The binder covers a surface of the XisI protein from the Terrabacteria group made up of an exposed β-strand, its neighbouring side chains and the flanking loops. The binder is a 65-residue miniprotein whose first strand pairs with the target strand while its first helix lies against one of the loops.

Target sequence: MEQIERYRQIIRQMIETYAAIRPSRGEIEIETIFDAGNDHYELIYSGWNGPYRIHGSVLHVDIRNGKVWIQHDGTEDGIAEELVDAGIPREHIVLAFKPPAIRPHTDFAVA

Starting binder: KKRRRKMAMPYEDITLEEAEELAREYREDYADEYDVEVEVVADDYVEDEDEYGDYTINVIVEEDQ

The two are predicted to dock like this:
Amino acid sequence: MEQIERYRQIIRQMIETYAAIRPSRGEIEIETIFDAGNDHYELIYSGWNGPYRIHGSVLHVDIRNGKVWIQHDGTEDGIAEELVDAGIPREHIVLAFKPPAIRPHTDFAVA
Amino acid sequence: KKRRRKMAMPYEDITLEEAEELAREYREDYADEYDVEVEVVADDYVEDEDEYGDYTINVIVEEDQ
């Protein structure tokens, strides 16, 4: 329980760091969704750049079975190493955006 | 010293040509201040380049601190 609450705090702080970045173009709302009851954590852009619709997930992280599942990662270097640096063991991080067959070839958990 | 950040801009219902033009605009916006790289990524399979689809435009900057 205390470990999971620490993971929640780490994930929230990381997402808030990315939420503070404002892209140069677009009238967008940068929205965080922190559902601690079901352990769903998302960063979403919603808005417009002139006639062009901006909408979608930038980051999507879940906590599932005591581990951190990265469902979507729109960052360059990947948030998995940031989570490790913040104190989450590699064996508790799942690269869920990768097919299960590929995951054993990473330094992270399969499930 | 240097910080590398990616801003993923998810655009709906544009063509590849529109996505590439947007990418060029982002590159121009950041080029004076940063080392910038901009990528266009199709979020779904697009059979025809003239078709509308969902694209993410990734703006990657390196900052001096």

At the outset, binder P10 and E12 form backbone hydrogen bonds with target H55 and R53. The binder's helix meets target S24, R25 and Y52, and its sheet reaches the target loop around E76. All structures and binding changes described here are computed, with none measured experimentally. Each mutant is made from, and compared with, the working design, meaning the best one so far.

L22I, in the binder's first helix, is predicted to boost binding. Both leucine and isoleucine rest against target Y52, and binder P10 picks up a contact with target I54. A subtle change in hydrophobic fit may be responsible. The substitution is kept.

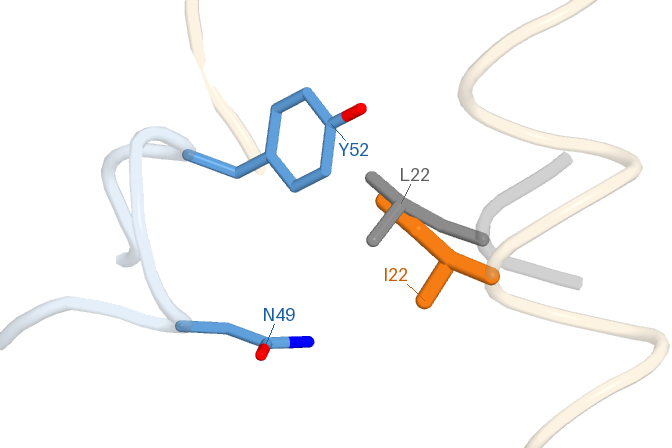
L22I beside target N49 and Y52, with the old side chain in gray, the new one in orange and target residues in blue. Each close-up shows one of several predicted models, with close polar atoms joined by dashes; only those that persist from model to model count as bonds in the text.

M7I, in the first strand, gives a predicted loss and is set aside. The methionine lies against target I21 and P23, whereas the mutant cannot be placed reliably on the target. Both side chains are hydrophobic, and the contacts do not explain the difference.

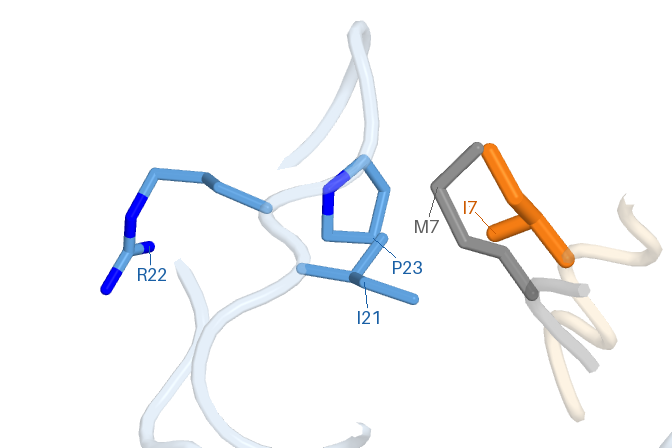
M7I with target I21, R22 and P23.

Together, I14W and Y26D are expected to reduce affinity sharply and are discarded. Binder I14, on the first strand, touches target Y52, and the helical Y26 lies along target R25 and hydrogen-bonds to its backbone. No dependable complex emerges for the mutant. Tryptophan may crowd Y52, or aspartate may fail to replace the ring's broad surface.

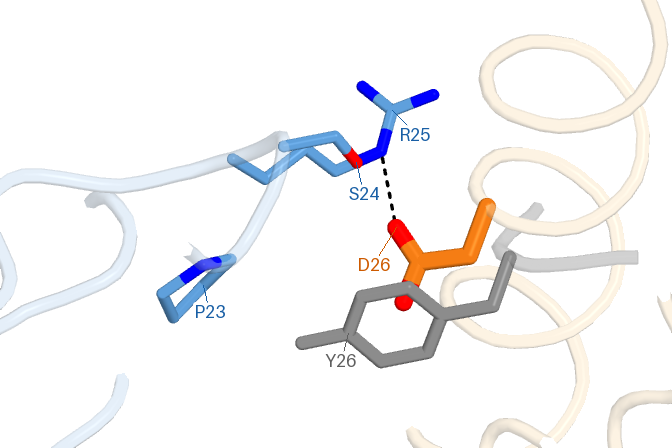
Y26D with target P23, S24 and R25.

Y11N with I22L brings a large predicted loss, so the working design stands. Binder Y11 hydrogen-bonds to target N49 and nestles against Y52 and I54, and the mutant's binding mode is uncertain. Since I22L only restores the starting residue, suspicion falls mainly on asparagine, which is probably too small to fill the tyrosine's place.

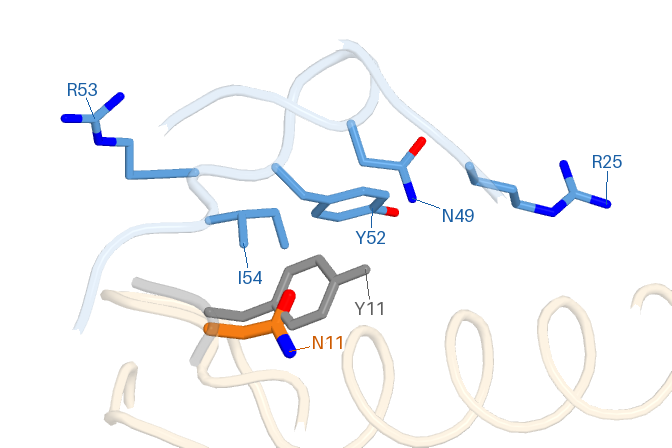
Y11N amid target R25, N49, Y52, R53 and I54.

The mutant carrying Y26F and D29I is predicted to bind far more weakly and is dropped. These helix substitutions remove the tyrosine hydroxyl, a likely partner for the target R25 backbone, and the carboxylate that hydrogen-bonds to target S24 and pairs with R25's charge. This loop seems to need polar partners, although the mutant has no trustworthy placement and the two effects cannot be separated.

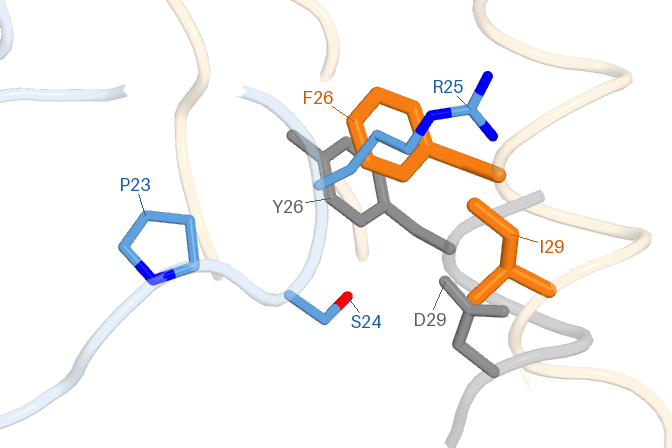
Y26F and D29I near target P23, S24 and R25.

E12V combined with E39Y is expected to enhance affinity. Binder V12 gives up a hydrogen bond to target H55 but keeps the backbone pairing with R53 and touches both residues. On the second strand, Y39 removes a negative charge near target E76, which it only grazes. Binder K6 also gains a hydrogen bond to target Y18. Reduced repulsion and valine's preference for strands could each contribute, and both substitutions are carried forward.

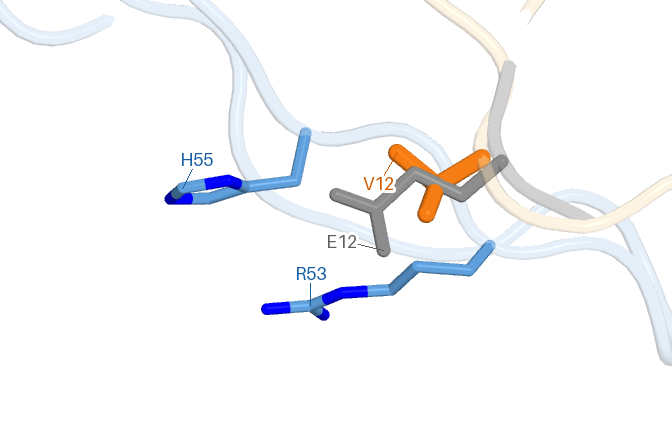
E12V with target R53 and H55.

E49P leaves predicted binding essentially unchanged and is not adopted. Neither residue at this binder loop position has a lasting contact with the target, and a shift of binder K6 from target D77 toward T75 appears inconsequential.

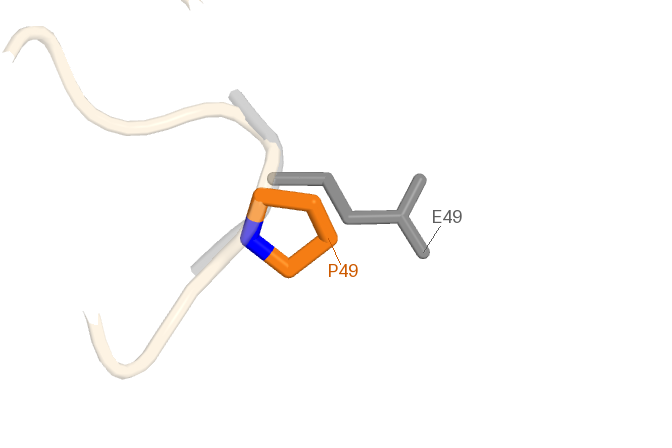
E49P, with no target residue near enough to show.

K6L plus Y11E is predicted to diminish binding greatly, and neither is retained. Binder K6 forms a salt bridge with target E82, hydrogen-bonds to Y18 and lies against D77. Leucine cannot supply those polar interactions, while glutamate at binder position 11 lacks the ring that meets target Y52 and I54. Either first-strand change could explain why the mutant finds no clear position.

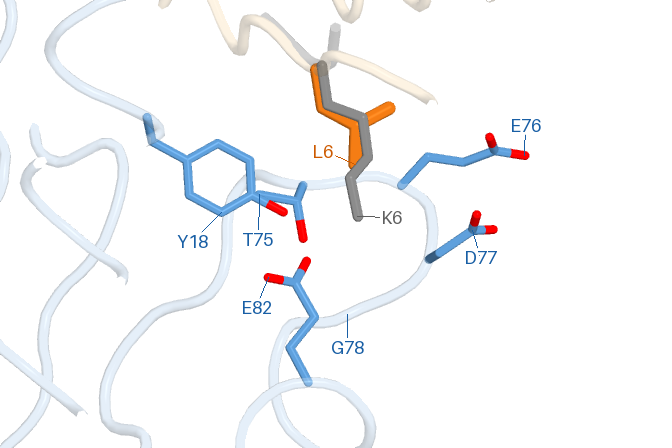
K6L among target Y18, T75, E76, D77, G78 and E82.

A large predicted loss follows from M7W with I60L, and the pair is rejected. Binder W7 still touches target I21 and P23, and L60, on the third strand, meets E76 where isoleucine brushed D77. Elsewhere, binder R5 loses target I21, binder Y26 loses its hydrogen bond to R25, and binder E37 approaches the like-charged E76. The bulky tryptophan may displace the binder, though its effect is not isolated.

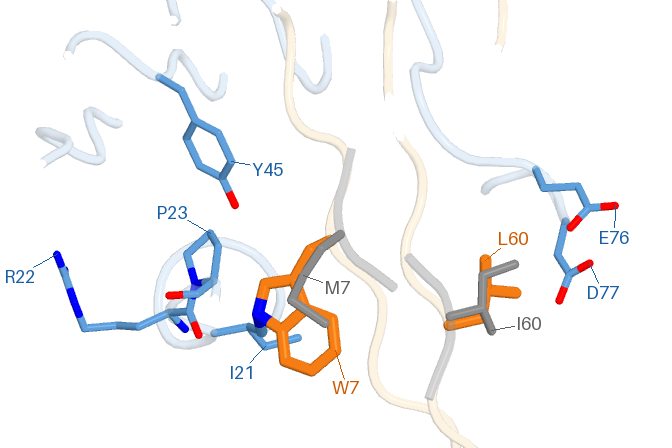
M7W and I60L with target I21, R22, P23, Y45, E76 and D77.

R3K and V12I make no appreciable difference to predicted affinity and are left out. Binder position 3 has no stable target contact with either side chain. I12 reproduces valine's interactions with target R53 and H55, suggesting that either β-branched residue suits this strand position.

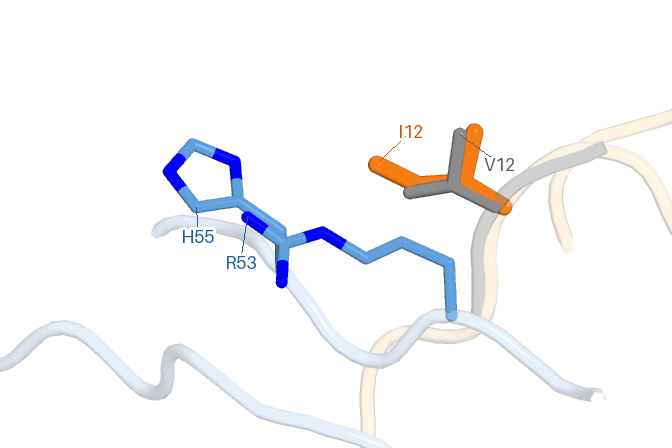
V12I beside target R53 and H55.

With P10E and N58D, the binder is predicted to bind much more weakly, and the working design is unchanged. E10 preserves the backbone bond to target H55 but loses proline's close fit against Y45, H55 and G56. On the third strand, D58 loses asparagine's faint contact with target G74 through E76, and binder K6 leaves Y18. Added negative charge near the acidic target loop is a plausible cause.

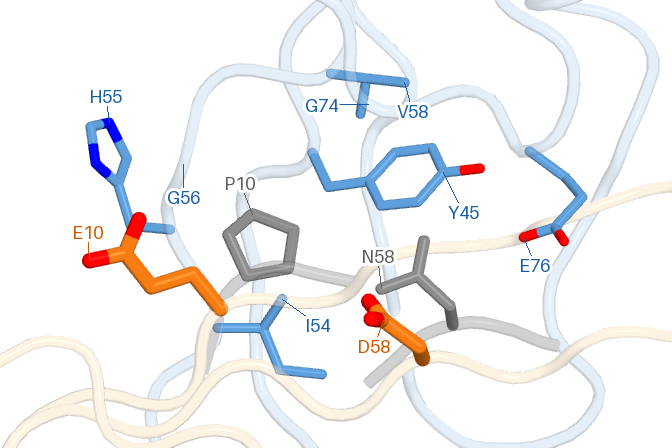
P10E and N58D with target Y45, I54, H55, G56, V58, G74 and E76.

P10R alone is predicted to be roughly neutral and is not taken up. Arginine keeps the backbone pairing with target H55, adds a hydrogen bond to that backbone and still touches G56, though no longer Y45. The new bond may offset lost contacts, which include binder K6's bond to target Y18. Proline thus appears replaceable here.

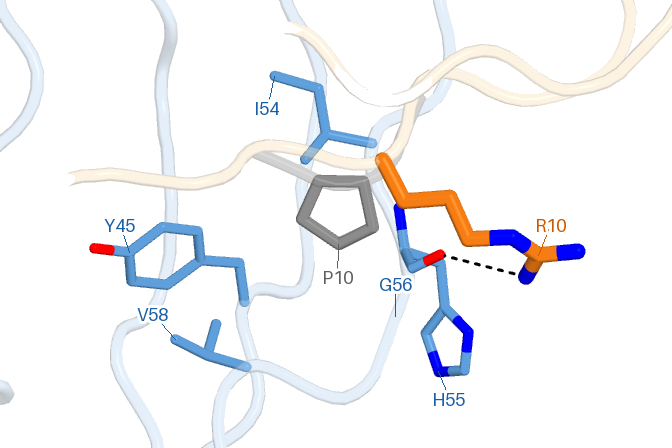
P10R near target Y45, I54, H55, G56 and V58.

V41L with N58Y is expected to reduce affinity and is discarded. Binder position 41, on the second strand, has no persistent target contact before or after. Y58 hydrogen-bonds to the target G74 backbone and lies across G74, T75 and E76, but binder K6 loses its hold on target Y18. The new contacts may come at the expense of a more useful one.

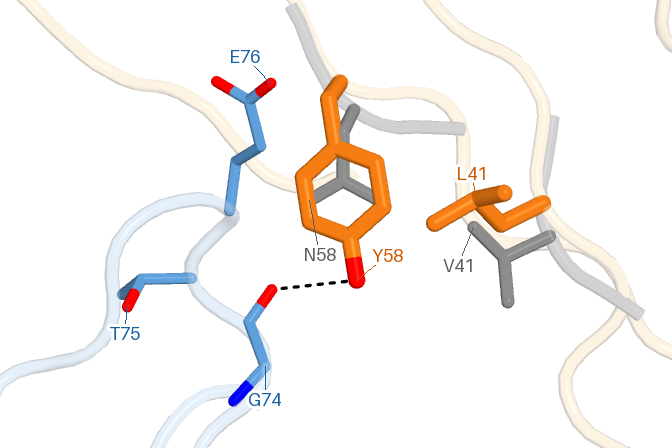
N58Y and V41L with target G74, T75 and E76.

For A42P, in the second strand, predicted binding stays about level, so alanine remains. Neither residue engages the target. New contacts between binder P10 and target V58, and between binder N58 and target E76, bring no evident benefit.

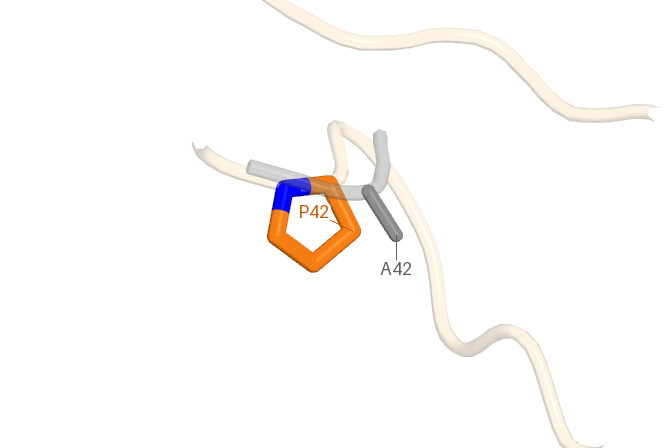
A42P, with no target residue within drawing range.

Pairing P10F with N58D produces a large predicted loss, and both are dropped. The mutant has no reliable bound arrangement. Phenylalanine may fit poorly where proline meets target Y45, H55 and G56. However, N58D is shared with the earlier P10E mutant, and position 10 tolerates arginine, which implicates the aspartate without proving it responsible.

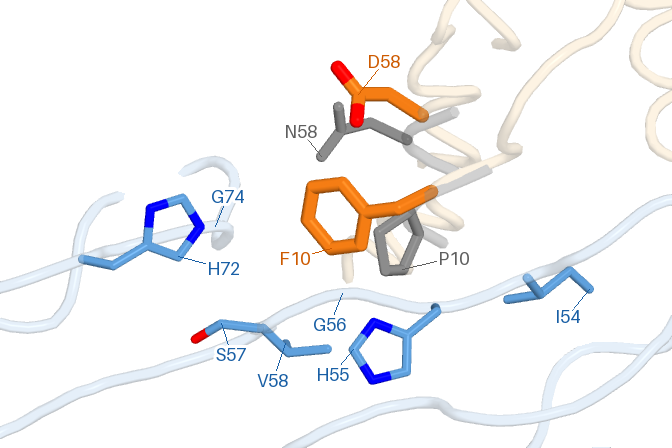
P10F and N58D with target I54, H55, G56, S57, V58, H72 and G74.

The mutant with M7I and M9I is predicted to bind more tightly and becomes the working design. Binder I7 retains target I21 and P23, while I9 keeps P23 and Y45 and adds I54. Nearby, binder K6 gains a hydrogen bond to the target G78 backbone. The β-branched residues may steady the first strand against this hydrophobic patch. M7I alone was unfavourable earlier, so its effect may depend on M9I or on the intervening substitutions.

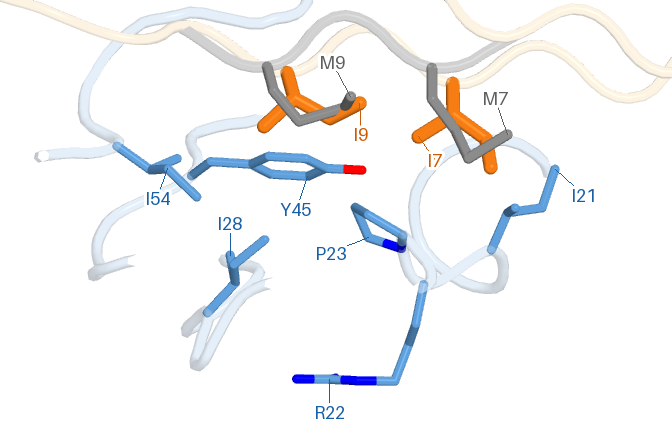
M9I and M7I with target I21, R22, P23, I28, Y45 and I54.

D32E and G53A yield a predicted gain and are both kept. These binder positions, in the first helix and third strand respectively, make no sustained contact with the target, although binder V12 regains its contact with target H55. The interface offers little explanation. A steadier fold is possible, since glutamate favours helices more than aspartate and alanine is less flexible than glycine.

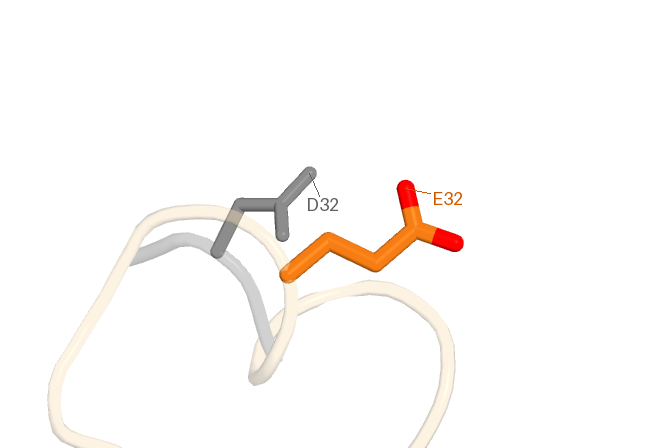
D32E, with no target residue close enough to appear.

Y30A with V41T is predicted to diminish binding and is not carried forward. The helical Y30 rests on target S24 and hydrogen-bonds to its backbone, and alanine does neither. T41 loses valine's marginal contact with target E76, and binder K6 slips away from Y18 and D77. Removal of the tyrosine is the more obvious explanation, but it is not tested alone.

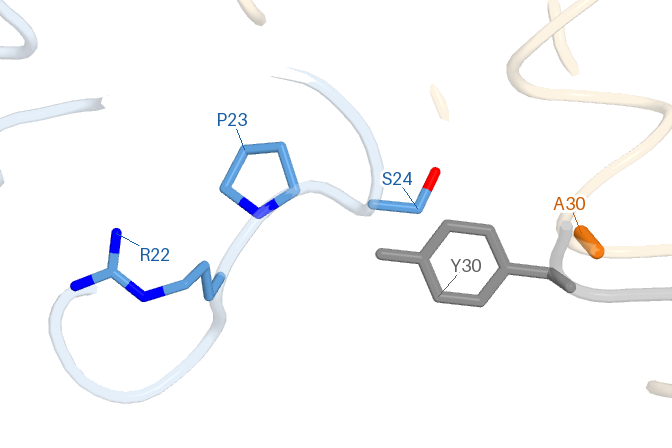
Y30A near target R22, P23 and S24.

Y26P is expected to reduce affinity severely and is rejected. The tyrosine's contacts with target P23 and R25 disappear, including the bond to the R25 backbone, and binder D29 loses its hydrogen bond to S24. Proline lacks a backbone NH and probably also distorts the helix that presents these residues.

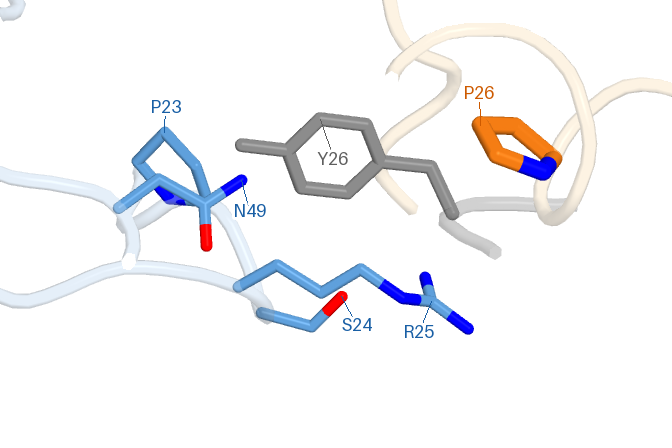
Y26P with target P23, S24, R25 and N49.

The best design overall carries M7I, M9I, E12V, L22I, D32E, E39Y and G53A. It is predicted to bind far more tightly than the starting binder, with a confidently modelled interface.

Final binder: KKRRRKIAIPYVDITLEEAEEIAREYREDYAEEYDVEVYVVADDYVEDEDEYADYTINVIVEEDQ

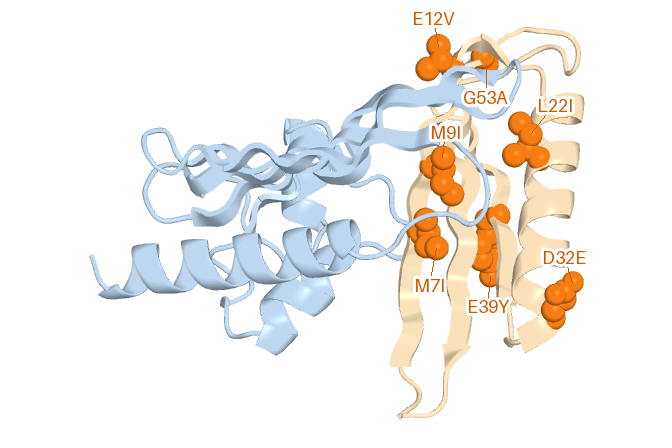
The final complex, with the target in pale blue, the binder in pale orange and side chains that differ from the start as orange spheres.

Against this target, the predictions favour a binder strand whose positions 10 and 12 pair through their backbones with target H55 and R53. Proline or arginine serves at 10, and valine or isoleucine at 12. Isoleucines at binder positions 7 and 9, taken together, suit the hydrophobic patch of target I21, P23, Y45 and I54, while binder Y11, I14 and I22 gather around target Y52.

On either side, the predictions favour polar partners. Binder Y26 and Y30 supply rings and hydrogen bonds to the target loop from P23 to R25, and binder E25 and D29 balance that arginine's charge. A lysine at binder position 6 reaches target Y18, D77 and E82, and uncharged residues at 39 and 58 suit the neighbourhood of target E76. The changes to avoid, several inferred only from paired substitutions, are added negative charge beside that acidic loop, bulky aromatics at binder positions 7 or 58, proline at helix position 26, and removal of binder K6, Y11, Y26, D29 or Y30.